# Nanobody Edits Against a Nuclear Transport Factor 2 Family Protein from Amycolatopsis

Target, a nuclear transport factor 2 family protein: MPAADAAHAYIDALLSHDASAVPLAADAHRVENGLPTGSSGADIRWQLENGPQYRVIDAIRDVTVTTDGDQADAHYLLDAGVLGVDLATTEITEHFDVRGGEIHYIEATITPVF

Starting binder, a nanobody: QVQLQESGGGLVQAGGSLRLSCAVSGIPLNPEIMYWYRQAPGKQRELVAIISIRGVTIYADSAKGRFTISRDNTKNTVYLQMDNLKPEDTAVYYCNALLLLRFYWGQGTQVTVSS

Predicted complex (target, then binder):
Amino acid sequence: MPAADAAHAYIDALLSHDASAVPLAADAHRVENGLPTGSSGADIRWQLENGPQYRVIDAIRDVTVTTDGDQADAHYLLDAGVLGVDLATTEITEHFDVRGGEIHYIEATITPVF
Amino acid sequence: QVQLQESGGGLVQAGGSLRLSCAVSGIPLNPEIMYWYRQAPGKQRELVAIISIRGVTIYADSAKGRFTISRDNTKNTVYLQMDNLKPEDTAVYYCNALLLLRFYWGQGTQVTVSS
Repeated sequence: MPAADAAHAYIDALLSHDASAVPLAADAHRVENGLPTGSSGADIRWQLENGPQYRVIDAIRDVTVTTDGDQADAHYLLDAGVLGVDLATTEITEHFDVRGGEIHYIEATITPVF
Repeated sequence: QVQLQESGGGLVQAGGSLRLSCAVSGIPLNPEIMYWYRQAPGKQRELVAIISIRGVTIYADSAKGRFTISRDNTKNTVYLQMDNLKPEDTAVYYCNALLLLRFYWGQGTQVTVSS
């Protein structure tokens, strides 16, 4: 899977909670704001499908993805809310290392928007 | 790492008031969303109130008109002012936060309202 398509598949899963199309390698790992938050492809897939932190996402906006070879860099906004009431927005900058058509590394910087 | 610490619980007579606090430590960022939940003996945990980083609030029906959620972002602390307390408000009260798209929970503080 091309790096841009892999990044879009991951971002789509945050909102859909269906990670079946996300090309996660078995050895994939994820770091968010310097903290290891995903230790394998299976762990990350389970979180995308079942994580309560993703169930509060109402919308994903302003998605841009740029690529350089097997790397993709995404920028987007997440709106979080409950019962249709928007409560918060976060800004995501996210780097993907895609090798052999599979995601091996995800690094995110998550920033609150006031 | 990130920790949530509740305080301000205790024993109070019906009709009385308590102010719960929840301090967030371990990171110099304010949570996007803060929650208060409670769990009474023999009951499931239930939502009490929500406050966003922008100050938008949502209350459960049981809390409306009696409880007020607020936050002080300079102290990274959320509060629950509970007025006109009733015996049915007896529960362990839990602070919960959405911070950088992850949930964190406090250990809970006991509130006991005597008749």

All structures and outcomes here are computed: they come from a model's own scoring of the interface, not from a measurement. Residues are numbered sequentially along each chain.

## Asn30 to Thr with Ile58 to Glu

The mutant carrying Asn30 to Thr in CDR1 and Ile58 to Glu in CDR2 is predicted to bind much more weakly than the starting design. Before the edits, Asn30 only grazes the target's Pro112, while Ile58 rests against the target's Val85 and Leu87. The mutant has no reliable predicted placement, so its new contacts can't be read. A likely reason is that Glu58 puts a negative charge where a greasy side chain met greasy neighbors, though the pair doesn't separate the two edits. The starting design remains the working design.

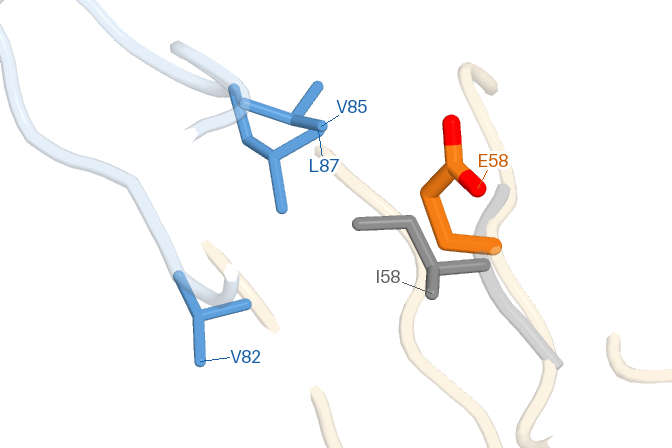
Close-up of Ile58 to Glu, with the old side chain in gray, the new one in orange and target residues Val82, Val85 and Leu87 in blue. The close-ups each come from a single predicted structure, whose polar contacts are dashed; only those that persist from model to model count as bonds in the text.

## Leu29 to Tyr

Changing Leu29 to Tyr in CDR1 is predicted to be very helpful, with much tighter binding. Leu29 has no lasting contact with the target; Tyr29 lightly meets the target's Asn33. Nearby, the binder's Glu32 and Leu100 both gain contact with the target's Pro112. Tyrosine is larger than leucine and carries a polar hydroxyl, which may suit the edge near Asn33, but so light a contact doesn't fully explain so large a gain. Tyr29 is carried forward.

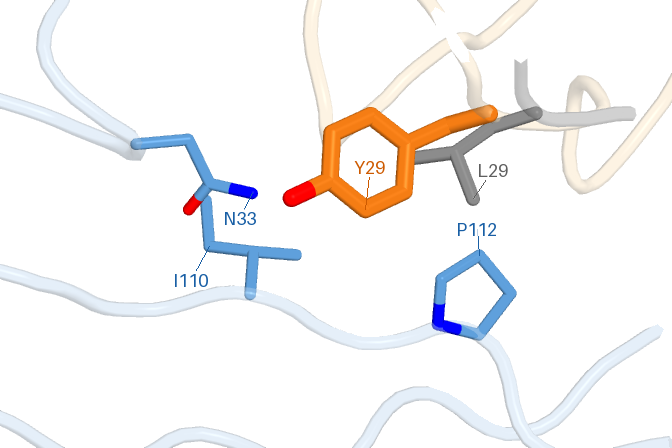
Close-up of Leu29 to Tyr beside target residues Asn33, Ile110 and Pro112.

## Arg102 to Met

Arg102 to Met, in CDR3, is expected to hurt badly: binding is predicted to be much weaker than in the working design. Arg102 lies against the target's Thr37 and close to the target's Arg30, a pairing of like charges. Met102 keeps the Thr37 contact and removes that repulsion, yet still loses. The likely cost is the positive charge itself, which in the starting design forms a salt bridge with the target's Glu32. The binder's Glu32 and Leu100 also lose their contact with Pro112. Arg102 stays.

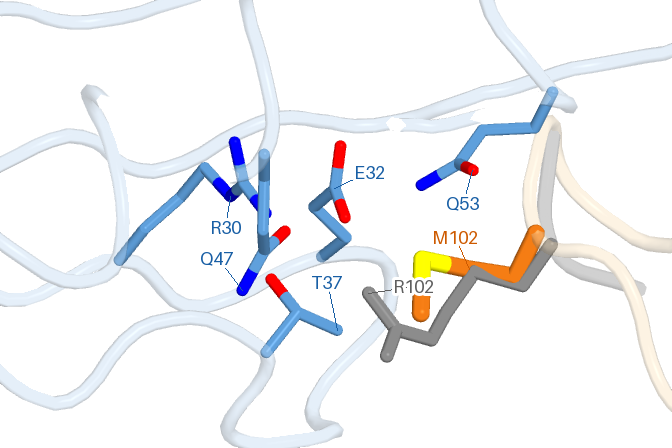
Close-up of Arg102 to Met among target residues Arg30, Glu32, Thr37, Gln47 and Gln53.

## Tyr29 to Phe with Arg54 to Ser

The mutant combining Tyr29 to Phe in CDR1 with Arg54 to Ser in CDR2 is predicted to bind much more weakly. In the working design, Tyr29 grazes the target's Asn33 and Arg54 lies against the target's Phe114. No trustworthy pose is predicted for the mutant. The first edit removes only a hydroxyl, while the second removes both length and positive charge, so the second is the more drastic change; the pair alone can't assign the blame. Neither edit is kept.

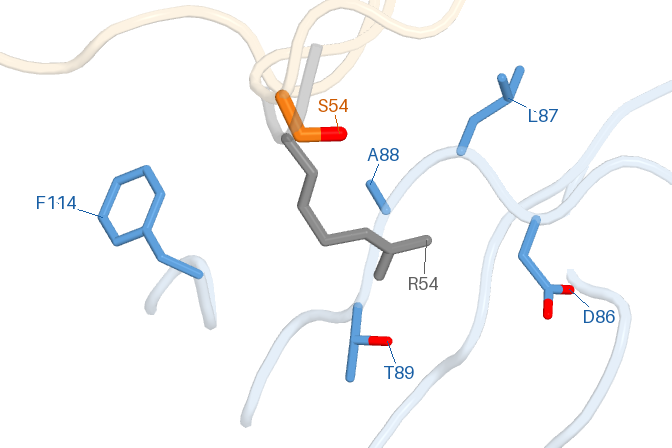
Close-up of Arg54 to Ser near target residues Asp86, Leu87, Ala88, Thr89 and Phe114.

## Tyr29 to Asn with Ile53 to Val

With Tyr29 changed to Asn and Ile53 in CDR2 changed to Val, the mutant is predicted to bind more weakly, a plain loss rather than a severe one. Asn29 leaves the target's Asn33 and lightly meets Pro112 instead. Val53 holds the contact with Phe114 that Ile53 had. Elsewhere, the binder's Glu32 gains Ala88, while Arg54 loses Phe114. Asparagine lacks tyrosine's aromatic bulk, which may matter here, but the two edits aren't separated. The working design is unchanged.

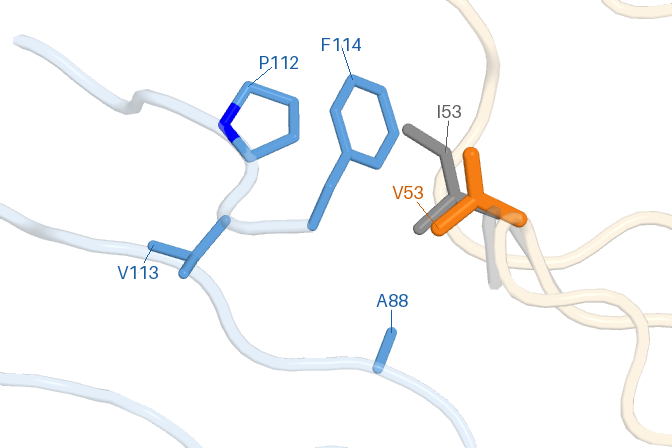
Close-up of Ile53 to Val near target residues Ala88, Pro112, Val113 and Phe114.

## Ile50 to Arg with Leu101 to Gly

Ile50 to Arg in CDR2, together with Leu101 to Gly in CDR3, is predicted to be very harmful. Ile50 lightly meets the target's Val82 and Leu87, and Leu101 sits against the target's Leu78 and Ile110. The mutant's pose is too uncertain to show what replaces these contacts. One edit brings a charge to a hydrophobic spot and the other strips away a hydrophobic side chain; either could plausibly account for the loss. Both are dropped.

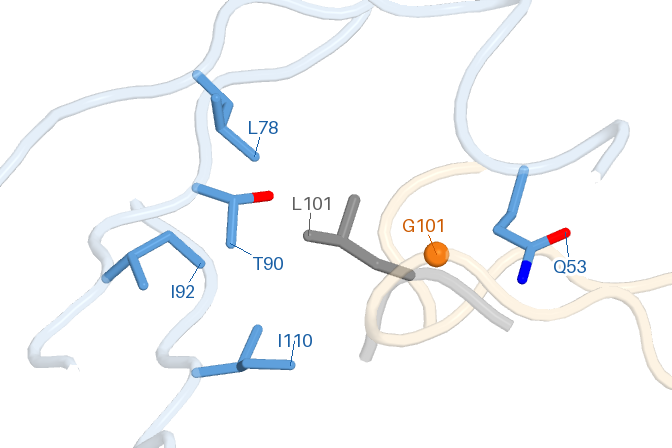
Close-up of Leu101 to Gly, laid onto the earlier design's pose, with target residues Gln53, Leu78, Thr90, Ile92 and Ile110.

## Glu32 to Ile with Leu100 to Gly

The mutant with Glu32 to Ile in CDR1 and Leu100 to Gly in CDR3 is predicted to bind more tightly. Glu32 touches the target's Pro112; Ile32 keeps that contact and adds Ala88. Leu100 lies against Asn33, Ile110 and Pro112, whereas Gly100 only grazes the first two. Tyr29, meanwhile, settles more firmly against Asn33. An uncharged, greasy Ile plausibly suits Ala88 and Pro112 better than Glu does, but the gain belongs to the pair. Both edits enter the working design.

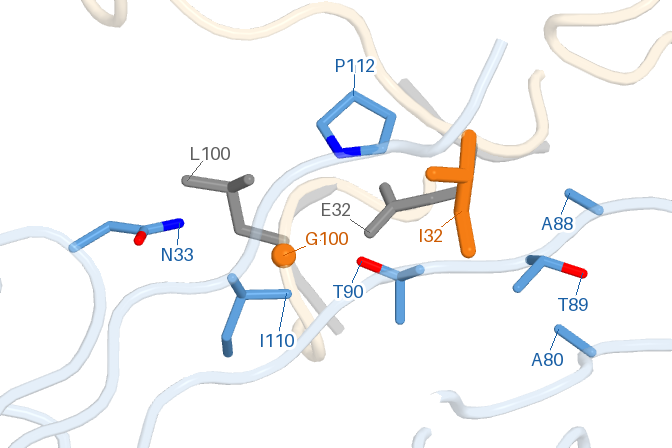
Close-up of Glu32 to Ile and Leu100 to Gly among target residues Asn33, Ala80, Ala88, Thr89, Thr90, Ile110 and Pro112.

## Leu101 to Arg

Leu101 to Arg is predicted to be harmless, with binding about the same as before. Leu101 rests against the target's Tyr54, Leu78 and Ile110. Arg101 keeps Ile110, reaches Leu14, forms salt bridges with the target's Glu32 and Glu94, and hydrogen-bonds to Tyr76. In exchange, the binder's Ile32 loses Ala88, and Arg102 is no longer close to the target's Arg30. The new charged contacts appear to offset the lost hydrophobic ones. With no gain, Leu101 stays.

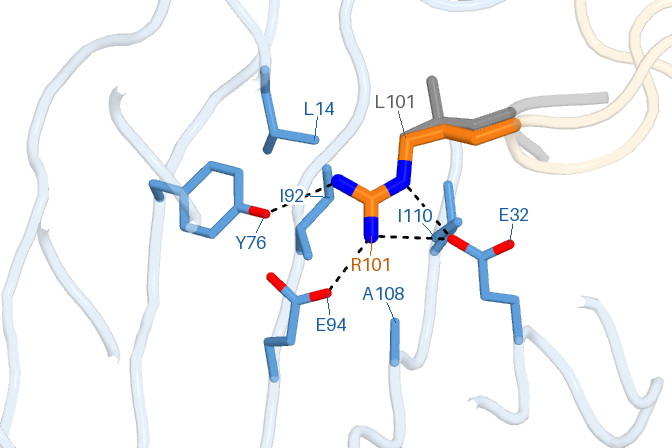
Close-up of Leu101 to Arg near target residues Leu14, Glu32, Tyr76, Ile92, Glu94, Ala108 and Ile110.

## Tyr35 to Arg with Ser52 to Pro

Pairing Tyr35 to Arg in CDR1 with Ser52 to Pro in CDR2 is expected to hurt severely. Tyr35 touches the target's Val56 and Val82 only lightly. Ser52 does more: its side chain hydrogen-bonds to the backbone of the target's Leu87 and also lies against that residue. Proline has no hydroxyl with which to make this bond, a probable part of the loss, though Arg35 may contribute too. The mutant's placement is unreliable, and neither edit is retained.

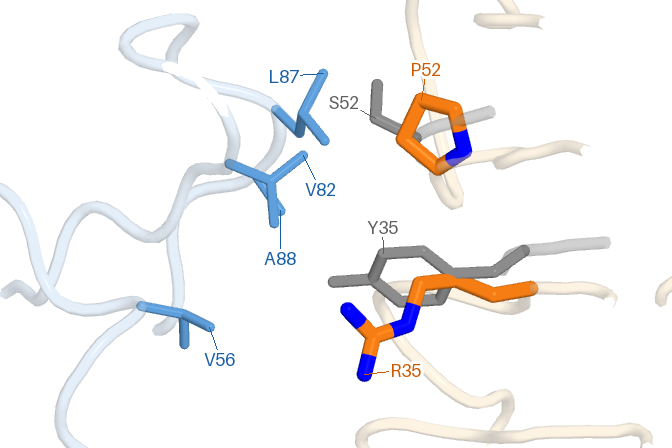
Close-up of Ser52 to Pro and Tyr35 to Arg near target residues Val56, Val82, Leu87 and Ala88.

## Ser52 to Pro with Leu98 to Glu

Ser52 to Pro, now alongside Leu98 to Glu in CDR3, is again predicted to give much weaker binding. Ser52 starts with its hydrogen bond to the Leu87 backbone, and Leu98 grazes the target's Gln53 and Val56. Again, no dependable pose emerges. The proline can't replace the serine's bond, and Glu98 adds a charge near Val56, so both edits are suspects. The working design stands.

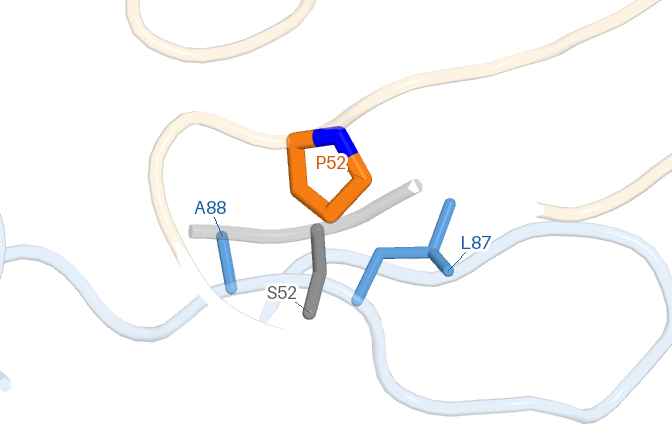
Close-up of Ser52 to Pro beside target residues Leu87 and Ala88.

## Ile53 to Glu with Arg54 to Val

The mutant with Ile53 to Glu and Arg54 to Val, neighbors in CDR2, is predicted to bind much more weakly. Ile53 lies against the target's Pro112 and Phe114, and Arg54 shares Phe114. The model can't place the mutant with confidence. Glu53 sets a charge against a hydrophobic surface, while Val54 gives up a long, positive side chain; the result doesn't say which costs more. Both are left out.

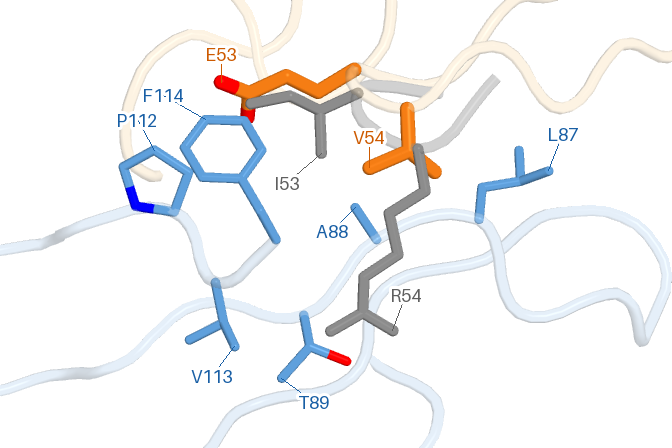
Close-up of Ile53 to Glu and Arg54 to Val among target residues Leu87, Ala88, Thr89, Pro112, Val113 and Phe114.

## Arg54 to Ser

Made alone, Arg54 to Ser is predicted to be very harmful. Arg54 rests against the target's Phe114; Ser54 loses that contact and only skims Leu87. The short, neutral serine probably lacks the reach and charge that serve the binder here. Because this is a single edit, the loss can be assigned to position 54. Arg54 remains in place.

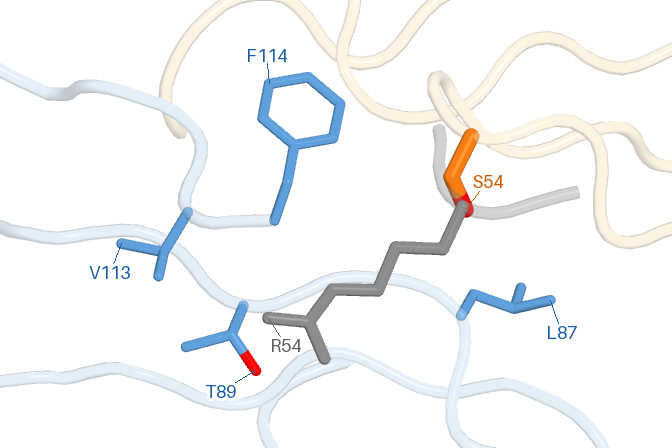
Close-up of Arg54 to Ser near target residues Leu87, Thr89, Val113 and Phe114.

## Arg54 to Tyr with Arg102 to Leu

Arg54 to Tyr in CDR2 and Arg102 to Leu in CDR3 together are predicted to bind much more weakly, even though contacts increase. Tyr54 touches the target's Leu87, Ala88, Val113 and Phe114, and its side chain hydrogen-bonds to the backbones of Thr89 and Val113. Leu102 keeps Thr37, the binder's Val2 gains the target's Leu35, and Ile32 loses Ala88. The mutant gives up two positive charges, a plausible cost that the added contacts don't repay. Both arginines stay.

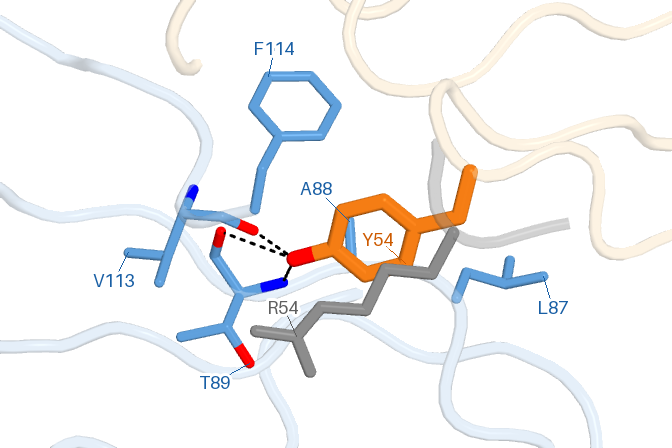
Close-up of Arg54 to Tyr among target residues Leu87, Ala88, Thr89, Val113 and Phe114.

## Arg102 to Leu

On its own, Arg102 to Leu is predicted to bind more weakly, by a plain margin. Leu102 still rests against the target's Thr37 and is free of the like charge at Arg30. As with Met102, packing survives while the positive charge goes, which points to the charge as the useful feature. The loss is smaller than when Tyr54 is also present, suggesting that Tyr54 does further harm. Arg102 is kept.

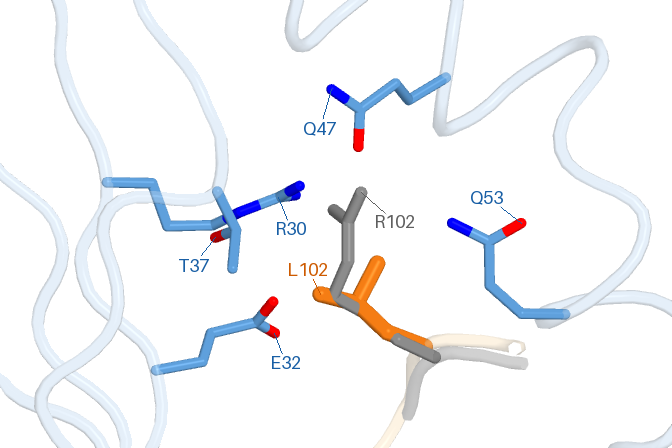
Close-up of Arg102 to Leu near target residues Arg30, Glu32, Thr37, Gln47 and Gln53.

## Tyr35 to Phe with Leu101 to Ile

The mutant with Tyr35 to Phe in CDR1 and Leu101 to Ile in CDR3 is predicted to bind much more weakly. Phe35 keeps a light touch on the target's Val82 but loses Val56; Ile101 keeps Tyr54 and Ile110 but loses Leu78. The binder's Ile32 also loses Ala88, while Arg54 gains a hydrogen bond to the Asp86 backbone. Both replacements are conservative, and these modest contact changes don't explain so large a loss. Neither edit goes forward.

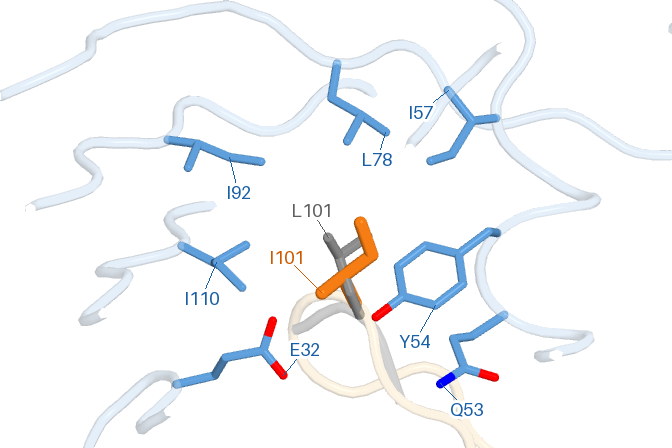
Close-up of Leu101 to Ile near target residues Glu32, Gln53, Tyr54, Ile57, Leu78, Ile92 and Ile110.

## Ser52 to Thr with Ile53 to Tyr

Ser52 to Thr and Ile53 to Tyr, side by side in CDR2, are together predicted to be very harmful. Ser52 supplies the hydrogen bond to the Leu87 backbone, and Ile53 lies against the target's Pro112 and Phe114. The mutant has no dependable pose. Threonine retains a hydroxyl but is bulkier, and tyrosine is much larger than isoleucine, so crowding is a reasonable suspicion for either. The working design keeps Ser52 and Ile53.

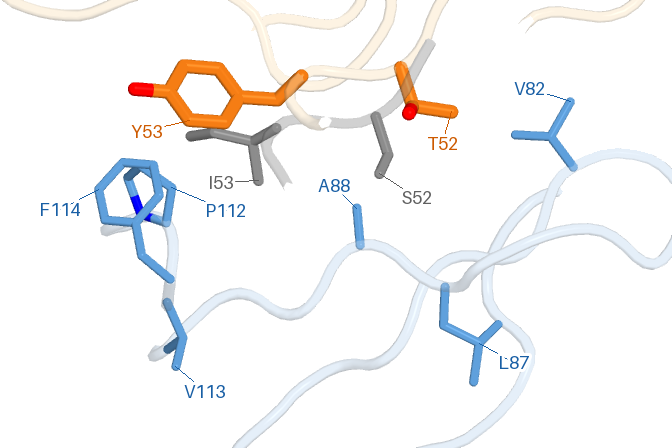
Close-up of Ile53 to Tyr and Ser52 to Thr among target residues Val82, Leu87, Ala88, Pro112, Val113 and Phe114.

## Tyr29 to Leu with Gly100 to Leu

Restoring the starting residues at two positions, Tyr29 to Leu and Gly100 to Leu, is predicted to weaken binding plainly. Leu29 has no steady contact, whereas Tyr29 rests against the target's Asn33. Leu100 does gain firmer contact with Asn33 and Ile110, and Arg102 moves out of range of the target's Arg30. The extra leucine contact evidently doesn't make up for what is lost, perhaps tyrosine's aromatic, polar side chain. Tyr29 and Gly100 remain.

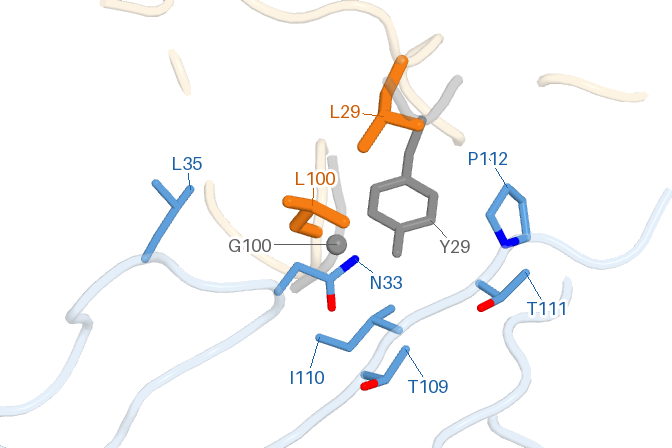
Close-up of Gly100 to Leu and Tyr29 to Leu near target residues Asn33, Leu35, Thr109, Ile110, Thr111 and Pro112.

## Tyr29 to Phe with Arg54 to Gly

Tyr29 to Phe with Arg54 to Gly is expected to hurt severely. Tyr29 starts against the target's Asn33 and Arg54 against Phe114; the mutant's own contacts can't be trusted. Glycine removes the entire arginine side chain, a likely major cost given how poorly Ser54 fares alone. Any effect of the lost tyrosine hydroxyl is hidden beneath it. Both original residues stay.

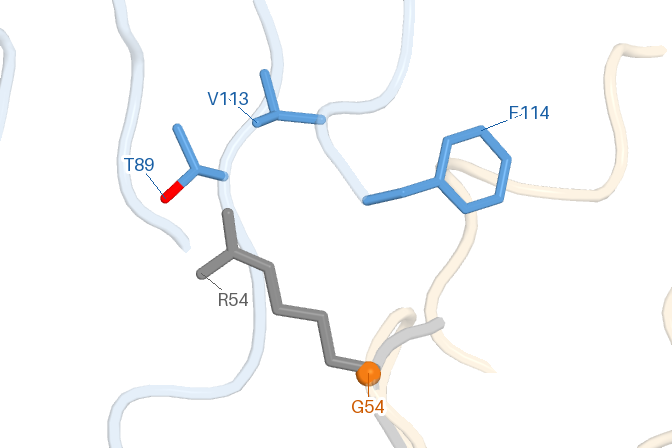
Close-up of Arg54 to Gly, laid onto the earlier design's pose, with target residues Thr89, Val113 and Phe114.

## Ile53 to Val with Val56 to Ile

The mutant with Ile53 to Val and Val56 to Ile, both in CDR2, is predicted to bind more tightly. Val53 keeps contact with the target's Pro112 and Phe114, and Ile56 still rests against Leu87. Both positions stay hydrophobic, with one side chain slightly smaller and the other slightly larger; a better fit is possible, but the unchanged contacts don't show where the gain arises. Both edits are carried forward.

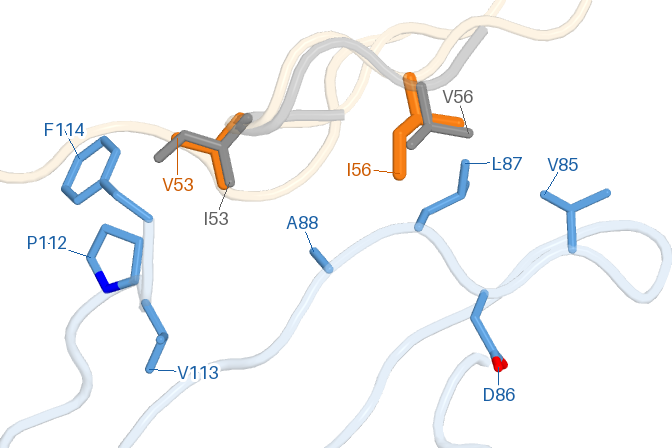
Close-up of Ile53 to Val and Val56 to Ile among target residues Val85, Asp86, Leu87, Ala88, Pro112, Val113 and Phe114.

## The Best Design

The last mutant is the best overall, and is predicted to bind much more tightly than the starting design. It combines Tyr29, Ile32, Val53, Ile56 and Gly100.

Best design: QVQLQESGGGLVQAGGSLRLSCAVSGIPYNPIIMYWYRQAPGKQRELVAIISVRGITIYADSAKGRFTISRDNTKNTVYLQMDNLKPEDTAVYYCNALLGLRFYWGQGTQVTVSS

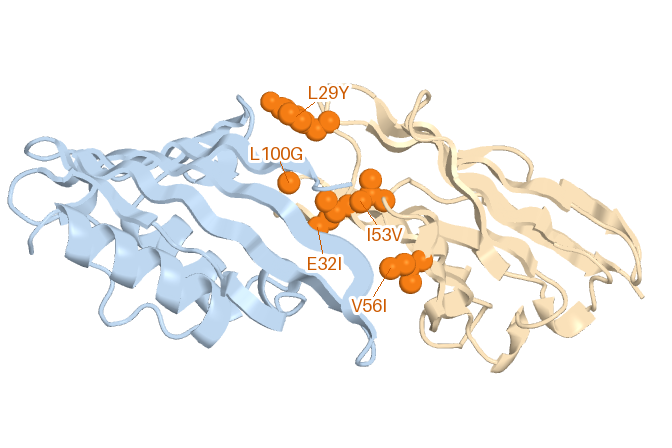
The whole final complex, with the target in pale blue, the binder in pale orange and the side chains that differ from the start shown as orange spheres.

## What This Target Wants from a Binder

The predictions favor a largely hydrophobic CDR2 face. Ile50, Ile56 and Ile58 meet the target's Val82, Val85 and Leu87, while Val53 meets Pro112 and Phe114. Charges at positions 50, 53 and 58 appear only in losing pairs, so avoiding them is sensible but not proven edit by edit. Ser52 should probably stay: its side chain bonds to the Leu87 backbone, and every pair that replaces it loses heavily.

Two arginines have firmer support. Arg54, against Phe114, loses badly when changed alone to Ser, and no pair that replaces it does well. Arg102, beside Thr37, loses as either Met or Leu. At both positions, the predictions favor a long, positive side chain over a neutral one, even one that keeps or adds contacts.

In CDR1, Tyr29 is the clearest single gain, and Ile32 suits Ala88 and Pro112, though its benefit is shared with Gly100. In CDR3, Leu101 fills a hydrophobic site near Tyr54, Leu78 and Ile110; Arg is tolerated there because it finds acidic partners, while Gly and Ile occur only in losing pairs.